The target is the bacterial ribosome association toxin RatA.

Target sequence: MTLPGALAALLTRLASAAEPVLWDEPAPVLELTDAERARLDAGEVVWRADLNKGGSAGRSMVLVRASEDQVWDVILNPDDYVLFLPYVTASWAEPGGQSSPQDRLRWGMELTTKGVVTRYAVESRAAPSTTGRTMRWEMIPSGASPMSRATGYWMSLPWADGRTLLVYAVDVETAWWLPVMVHQTAADRGLPTTVALFGRRAEKLSVQVQEGR

Starting binder sequence: MTRRVRESSTDPDDIDALDADLDDEEIEAYARLVERFGRARVAEVFREQAAVFGSAILRALDDFLDRLDR

This is the structural model for those sequences.
């Protein structure tokens, strides 16, 4: 029965690969230490990353002086990413991707460095959570990418003083092993700046709405 | 595999401090990658990481490429 068993195993693997596994998983529980709370209350960006030669996983956080709705208006509007993310020279939402937290958000962007333009696409979807409002995302693979899998999430929680805690998380696996310092460079520079830039954008828009009344 | 845990915090009003020039250890790690895979492949790694971790890390790519040209 080796041939029938091998065919069944192959068909099972193909069916499993076709389903989006991450969309039904609950968001991670977010637990903050007293030290992390104090740093966040002081206005600092707080982050952590676990690094190895096969990849990196990390999480960054900041308190934002805007409502959760204002924060999510920024996250869910990729057409505007070009306005506040450096090196982004085009960004867009795909048709049908922005209508509610339960809806799929598929979006893309072009990054330009030294005249070289590269294009990336991401699929995002709201995730069930008992911790806070969460959207998981996964990069859509493109050919012989150095990254074999890249996923993560955005999460928000209301803070006791009316601010919003904004969380950005990344989990990357690479197609081959890289020196840990290469993963460290990306995590140490990218995690804190990304969450801070989104927070700043939401705060800027919040002030503009108040002043334009 | 060598595992490394990183924890830190910084003022969000000074995210430019996170964008400092690459240190010698970072340069050496990327230089070894260039020796093994070539300049174009290393730039691809940076750009893919930027798509995931955030576009601001492309400043590190610009710095690295500028140092190779010096």
């Amino acid at each position: 029965m080796t041939l029938p068993g091998a065919l069944a195993a192959l068909l099972t693997r193909l069916a499993s690969a076709a389903e989006p596994v991450l969309w039904d998983e609950p968001a991670p529980v977010l637990e903050l230490t007293d030290a992390e709370r104090a740093r966040l209350d002081a206005g600092e960006v707080v982050w952590r990353a676990d690094l190895n030669k096969g990849g990196s996983a990390g999480r960054s956080m900041v308190l934002v002086r805007a409502s959760e709705d204002q924060v999510w208006d920024v996250i869910l509007n990729p057409d505007d990413y070009v306005l506040f993310l450096p090196y982004v020279t085009a960004s867009w939402a795909e048709p049908g991707g922005q209508s509610s937290p339960q809806d799929r958000l598929r979006w893309g962007m072009e990054l330009t460095t030294k005249g070289v333009v590269t294009r990336y696409a991401v699929e995002s979807r709201a995730a069930p959570s008992t911790t806070g409002r969460t959207m998981r995302w996964e990069m859509i693979p493109s050919g012989a990418s150095p990254m074999s899998r890249a996923t993560g999430y955005w999460m928000s929680l209301p803070w006791a003083d009316g601010r919003t805690l904004l969380v950005y998380a990344v989990d990357v696996e690479t197609a081959w092993w890289l020196p840990v310092m290469v993963h460290q460079t990306a995590a140490d520079r990218g995690l804190p700046t990304t969450v801070a830039l989104f927070g700043r954008r939401a705060e800027k828009l919040s002030v503009q709405v108040q002043e334009g009344r | 595999m060598t595992r490394r845990v990183r924890e830190s915090s910084t003022d969000p009003d000074d995210i430019d401090a996170l964008d400092a020039d690459l240190d010698d250890e970072e340069i050496e790690a990327y230089a070894r990658l260039v020796e093994r895979f070539g300049r174009a492949r290393v730039a691809e790694v940076f750009r893919e990481q930027a798509a995931v971790f955030g576009s601001a890390i492309l400043r590190a790519l610009d710095d690295f490429l500028d140092r190779l040209d010096r």

Every structure and binding effect described here is computed, not measured.

Trial 1. What does V52L+R59I do to the starting binder, the first incumbent?

Result: Predicted affinity falls, and both swaps are dropped. Binder Val52 sits in a hydrophobic pocket; the longer leucine reaches target Tyr120 but loses Trp137, Met147 and Val170. Binder position 59 touches target Tyr87 either way, so pocket fit is the likelier cause, though neither swap is tested alone.

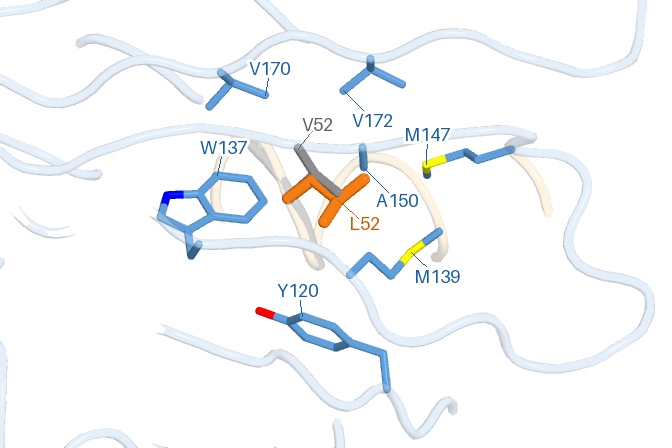
V52L, with the old side chain gray, the new one orange, and target residues including Tyr120, Trp137 and Met147 blue. These views use one predicted model apiece and draw its polar contacts as dashes; some don't hold up in repeat predictions, and the text doesn't count them.

Trial 2. How does the binder fare with R47W+S55Y?

Result: It is a much poorer predicted binder, and the incumbent stays. Binder Arg47 gives up hydrogen bonds to target Thr113 and Tyr120, and Ser55 its bond to the target's Pro86 backbone. Both aromatic replacements make new packing contacts, but their bulk may suit these sites poorly.

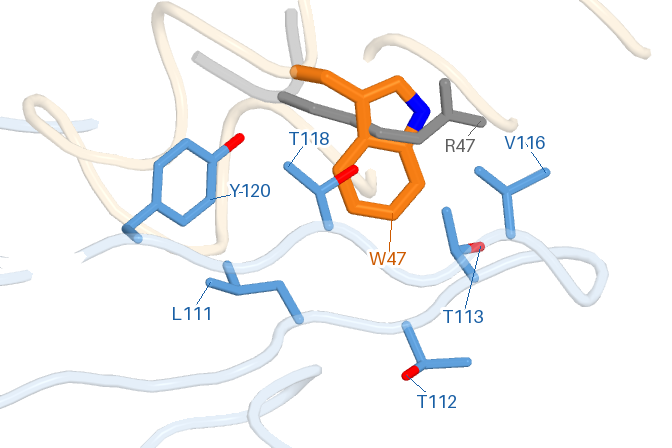
R47W beside target Leu111, Thr113, Val116 and Tyr120.

Trial 3. What follows from S8G+T10P+D19T+R47L?

Result: The set is predicted to be neutral and is not kept. The binder's strand loses backbone hydrogen bonds to target Trp47 and Val45, and its Pro10, lacking an amide hydrogen, lies against target Phe84, Leu85 and Pro86 instead. Binder Leu47 trades hydrogen bonds for packing around target Leu111 and Val116, which may offset that loss.

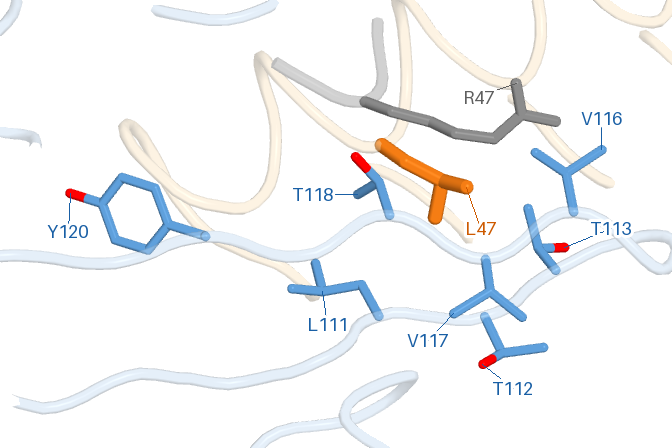
R47L with target Leu111, Thr113, Val116 and Thr118.

Trial 4. What is the effect of D13F+D19E+Q49F+L58G?

Result: Predicted affinity falls steeply, and the set is discarded. The variant cannot be placed reliably, so its contacts are unknown. In the incumbent, Gln49 lies against target Met147 and Ala186, where phenylalanine might crowd. Glycine at binder position 58 removes a side chain that covers target Tyr87, Leu111 and Thr113, and could also loosen its helix.

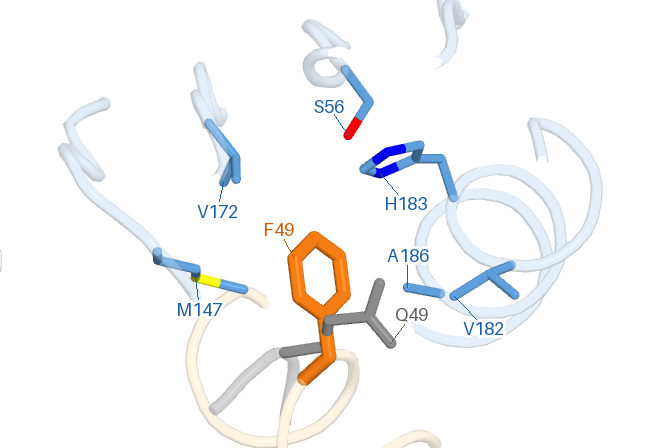
Q49F laid onto the incumbent's pose, near target Met147, His183 and Ala186.

Trial 5. How does E7T+F53P compare with the incumbent?

Result: The pair is expected to hurt badly and is rejected. No trustworthy pose emerges. Binder Glu7 originally rests on target Arg48, while Phe53 nestles among target Val170, Val172, Ala186, Ala187 and Leu191. Proline would probably vacate much of that pocket and distort the end of the binder's second helix.

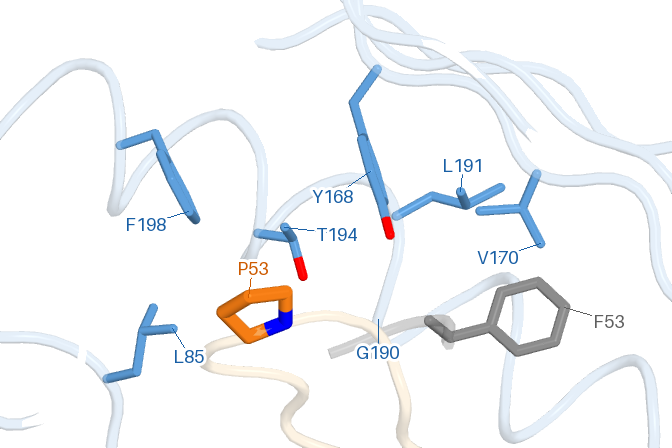
F53P overlaid on the incumbent's pose, with target Val170, Leu191 and Thr194.

Trial 6. What happens with D14E+R47M+F53L+I57V?

Result: Predicted affinity is about level, so the incumbent remains. Binder Leu53 retains most of the phenylalanine's pocket contacts, suggesting that another sizeable hydrophobic residue can serve. Binder Val57 keeps target Ala186 but loses Arg189. The binder's Met47 lies along target Leu111 and Val116, and its position 14 still has no lasting contact.

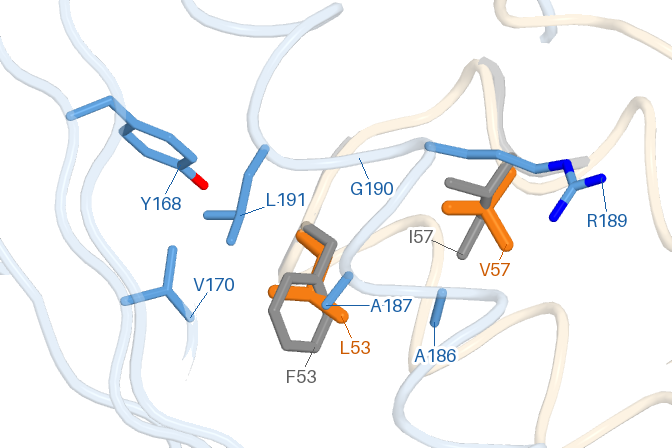
F53L+I57V among target Val170, Ala186, Arg189 and Leu191.

Trial 7. Where does A29D+Q49N+I57F+L58M leave the design?

Result: These swaps are predicted to be strongly deleterious and are dropped. Binder Asp29 puts a charge against the nonpolar target Met181. Binder Asn49 gains a hydrogen bond to target His183 but loses Met147, and binder Met58 loses target Leu111. Any of these could contribute, as could the bulkier Phe57 on the binder's third helix.

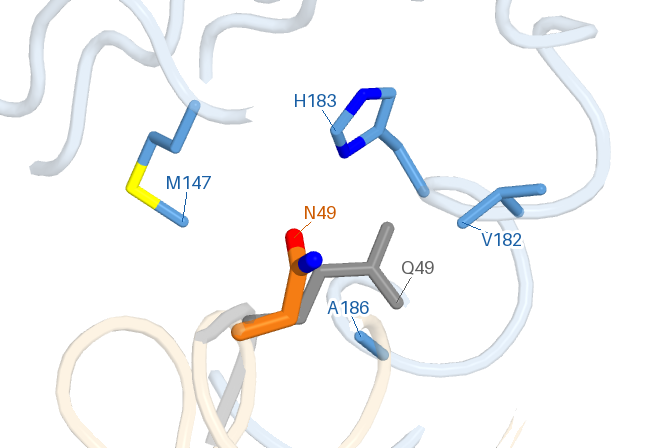
Q49N near target Met147, Val182, His183 and Ala186.

Trial 8. What about A51V+L58V?

Result: This is a far poorer predicted binder, and it is set aside. Target Leu111 gains contact with binder Val51 and loses it with position 58. That modest exchange hardly explains so large an effect. Both swaps put a beta-branched residue into a helix, which may add strain.

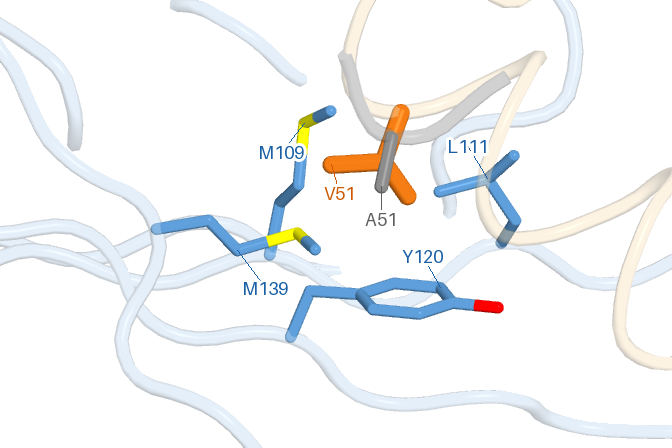
A51V facing target Met109, Leu111, Tyr120 and Met139.

Trial 9. How does the design respond to V5I+A50L?

Result: Predicted affinity falls sharply, and the incumbent holds. Binder Val5 originally leans on target Arg48, while Ala50 only grazes target Leu111. Leucine may need more room than that helical site offers, but without a dependable pose for the variant, the cause stays open.

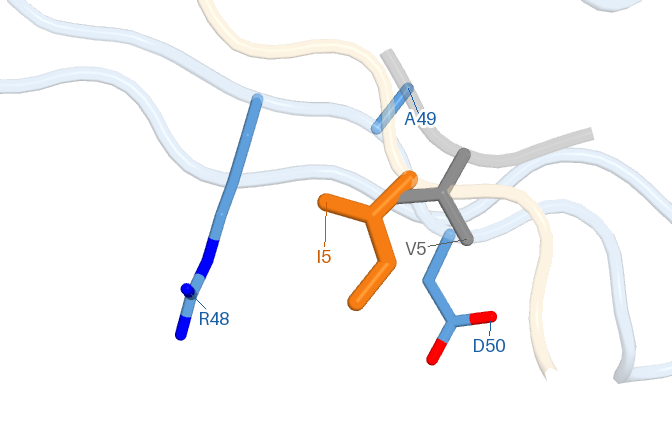
V5I alongside target Arg48, Ala49 and Asp50.

Trial 10. What comes of T2D+S8G?

Result: The pair is predicted to be beneficial, and this variant becomes the incumbent. Binder Asp2 settles against target Lys53, which threonine only brushed, so opposite charges may help. Binder Gly8 loses its packing against target Trp47 but preserves the backbone hydrogen bond. Neither swap can be credited alone.

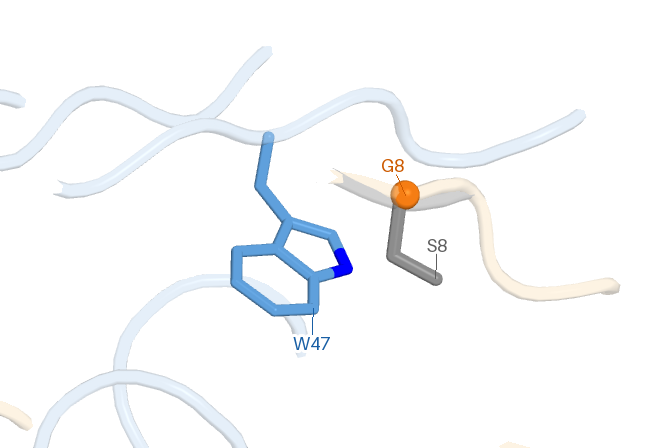
S8G next to target Trp47.

Trial 11. What does R6E+G8D+S9L+R59H do to this incumbent?

Result: The combination is expected to hurt and is not adopted. The pose shifts, and binder positions 4, 6 and 8 lose backbone pairing with target Leu51, Ala49 and Trp47. Also gone are binder Arg6's salt bridge to target Asp188 and Ser9's hydrogen bond to target Glu44. Reversing the charge near that aspartate plausibly helps dislodge the strand.

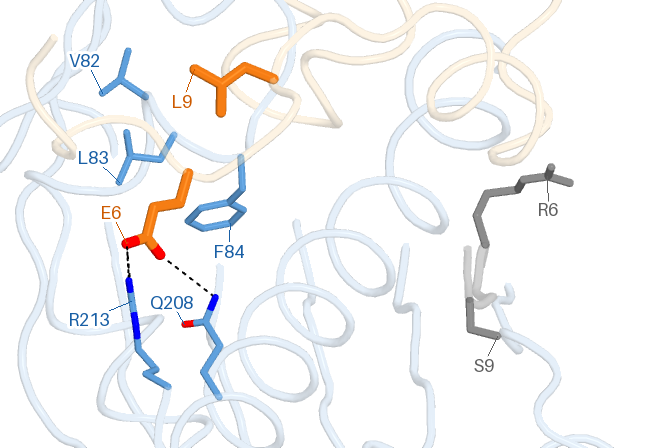
R6E+S9L, with the old binder laid onto the new pose, near target Phe84, Gln208 and Arg213.

Trial 12. How does D11S+F37K turn out?

Result: It is predicted to be neutral, leaving the incumbent in place. Binder position 11 makes no persistent contact in either form. Binder Phe37 touches target Trp176, whereas the lysine touches Trp177. Its long side chain can lie against an aromatic ring, perhaps making this an even trade.

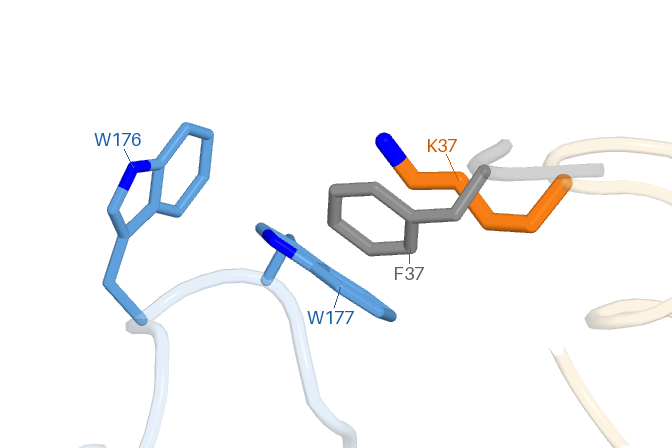
F37K beside target Trp176 and Trp177.

Trial 13. What is the outcome of T10G+R47L+I57L+R59D?

Result: Predicted affinity rises, and all four swaps pass into the new incumbent. Binder Leu47 replaces arginine's hydrogen bonds with nonpolar contact across target Leu111, Val116 and Thr118. Binder Leu57 adds target Thr185, binder Asp59 gains a hydrogen bond to target Tyr87, and binder Gly10 stays paired with target Val45. R47L also appears in the neutral third trial, so the gain may depend on its companions.

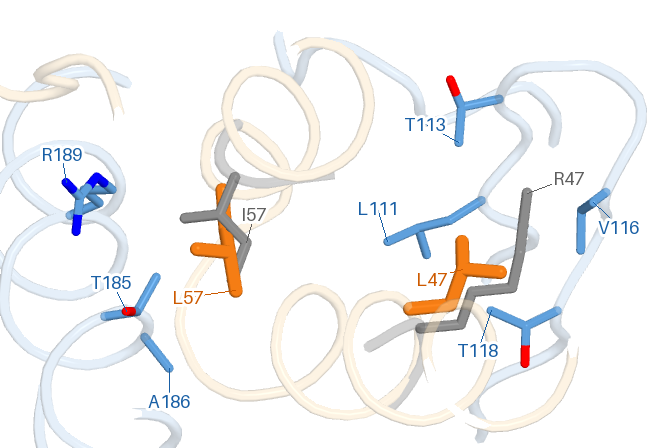
R47L+I57L with target Leu111, Val116, Thr185 and Arg189.

Trial 14. What happens with G10N+A20Y+R41I+F46N?

Result: The variant is a much poorer predicted binder and is discarded. Binder Asn10 adds a hydrogen bond to target Trp47, but binder Tyr20 loses the backbone bond to target Arg189, and binder Ile41 loses target Trp176. Binder Phe46 scarcely meets the target, so replacing it may instead weaken the binder's own core.

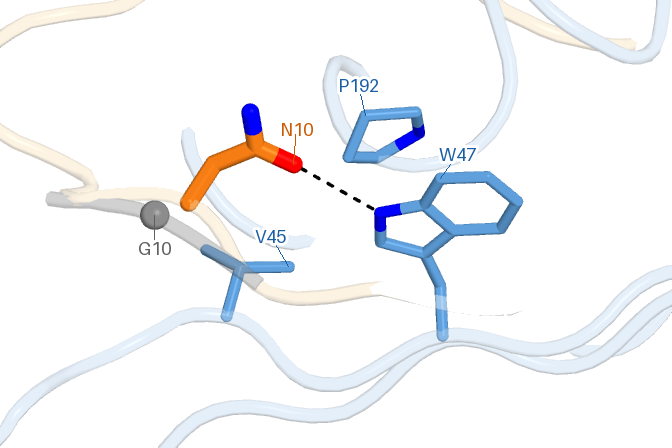
G10N near target Val45, Trp47 and Pro192.

Trial 15. How does G10E+D66N fare?

Result: The pair is predicted to be deleterious and is dropped. Binder Glu10 keeps its pairing with target Val45 and adds a hydrogen bond to Trp47. Binder Asn66 reduces a salt bridge with target Lys114 to a hydrogen bond. Lost charge attraction may matter, although the two swaps are not separated.

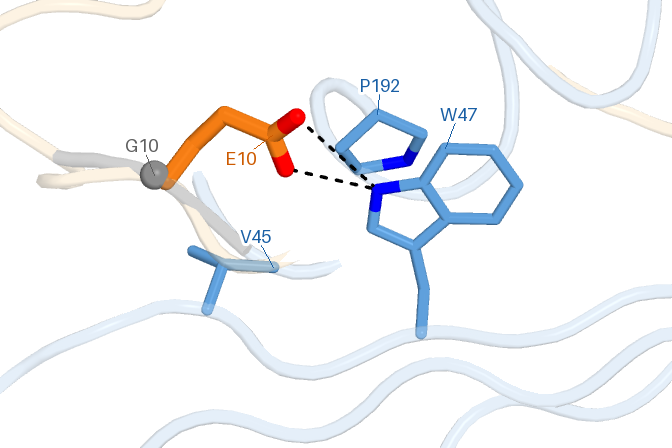
G10E with target Val45, Trp47 and Pro192.

The best design overall comes from trial 13. It carries T2D+S8G+T10G+R47L+I57L+R59D and is a far better predicted binder than the start, with a confidently modelled interface.

Final sequence: MDRRVREGSGDPDDIDALDADLDDEEIEAYARLVERFGRARVAEVFLEQAAVFGSALLDALDDFLDRLDR

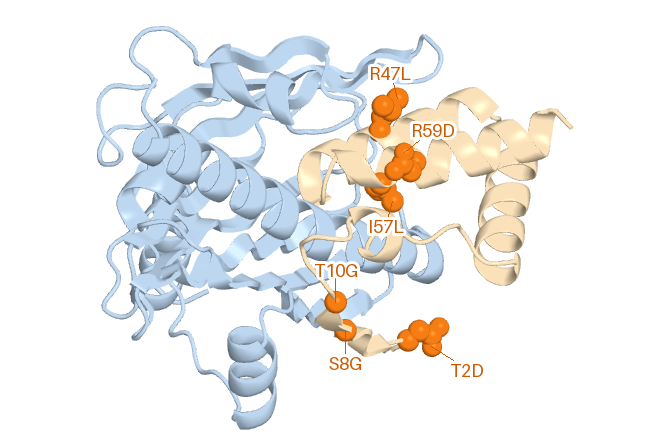
The final complex, with the target pale blue, the binder pale orange, and side chains that differ from the start as orange spheres.

Against RatA, the predictions favor a binder strand whose backbone pairs with target Val45, Trp47, Ala49 and Leu51. Glycine serves at binder positions 8 and 10, and binder Arg6 supplies a positive charge opposite target Asp188.

On the binder's helices, they favor closely fitted hydrophobic side chains: Val52 and Phe53 in the pocket around target Val170, Leu47 and Leu58 against target Leu111, and Leu57 against target Ala186. Leucine appears tolerable at binder position 53. Acidic binder residues line the edges, with Glu26 meeting target Arg189, Asp59 meeting target Tyr87, and Asp66 meeting target Lys114.

The binder changes to avoid, all inferred from combined swaps, are charge reversal at 6, proline at 53, larger residues at 50 to 52 or 55, replacement of Gln49 or Leu58, and loss of the charge at 66. Extra contacts alone do not ensure higher predicted affinity.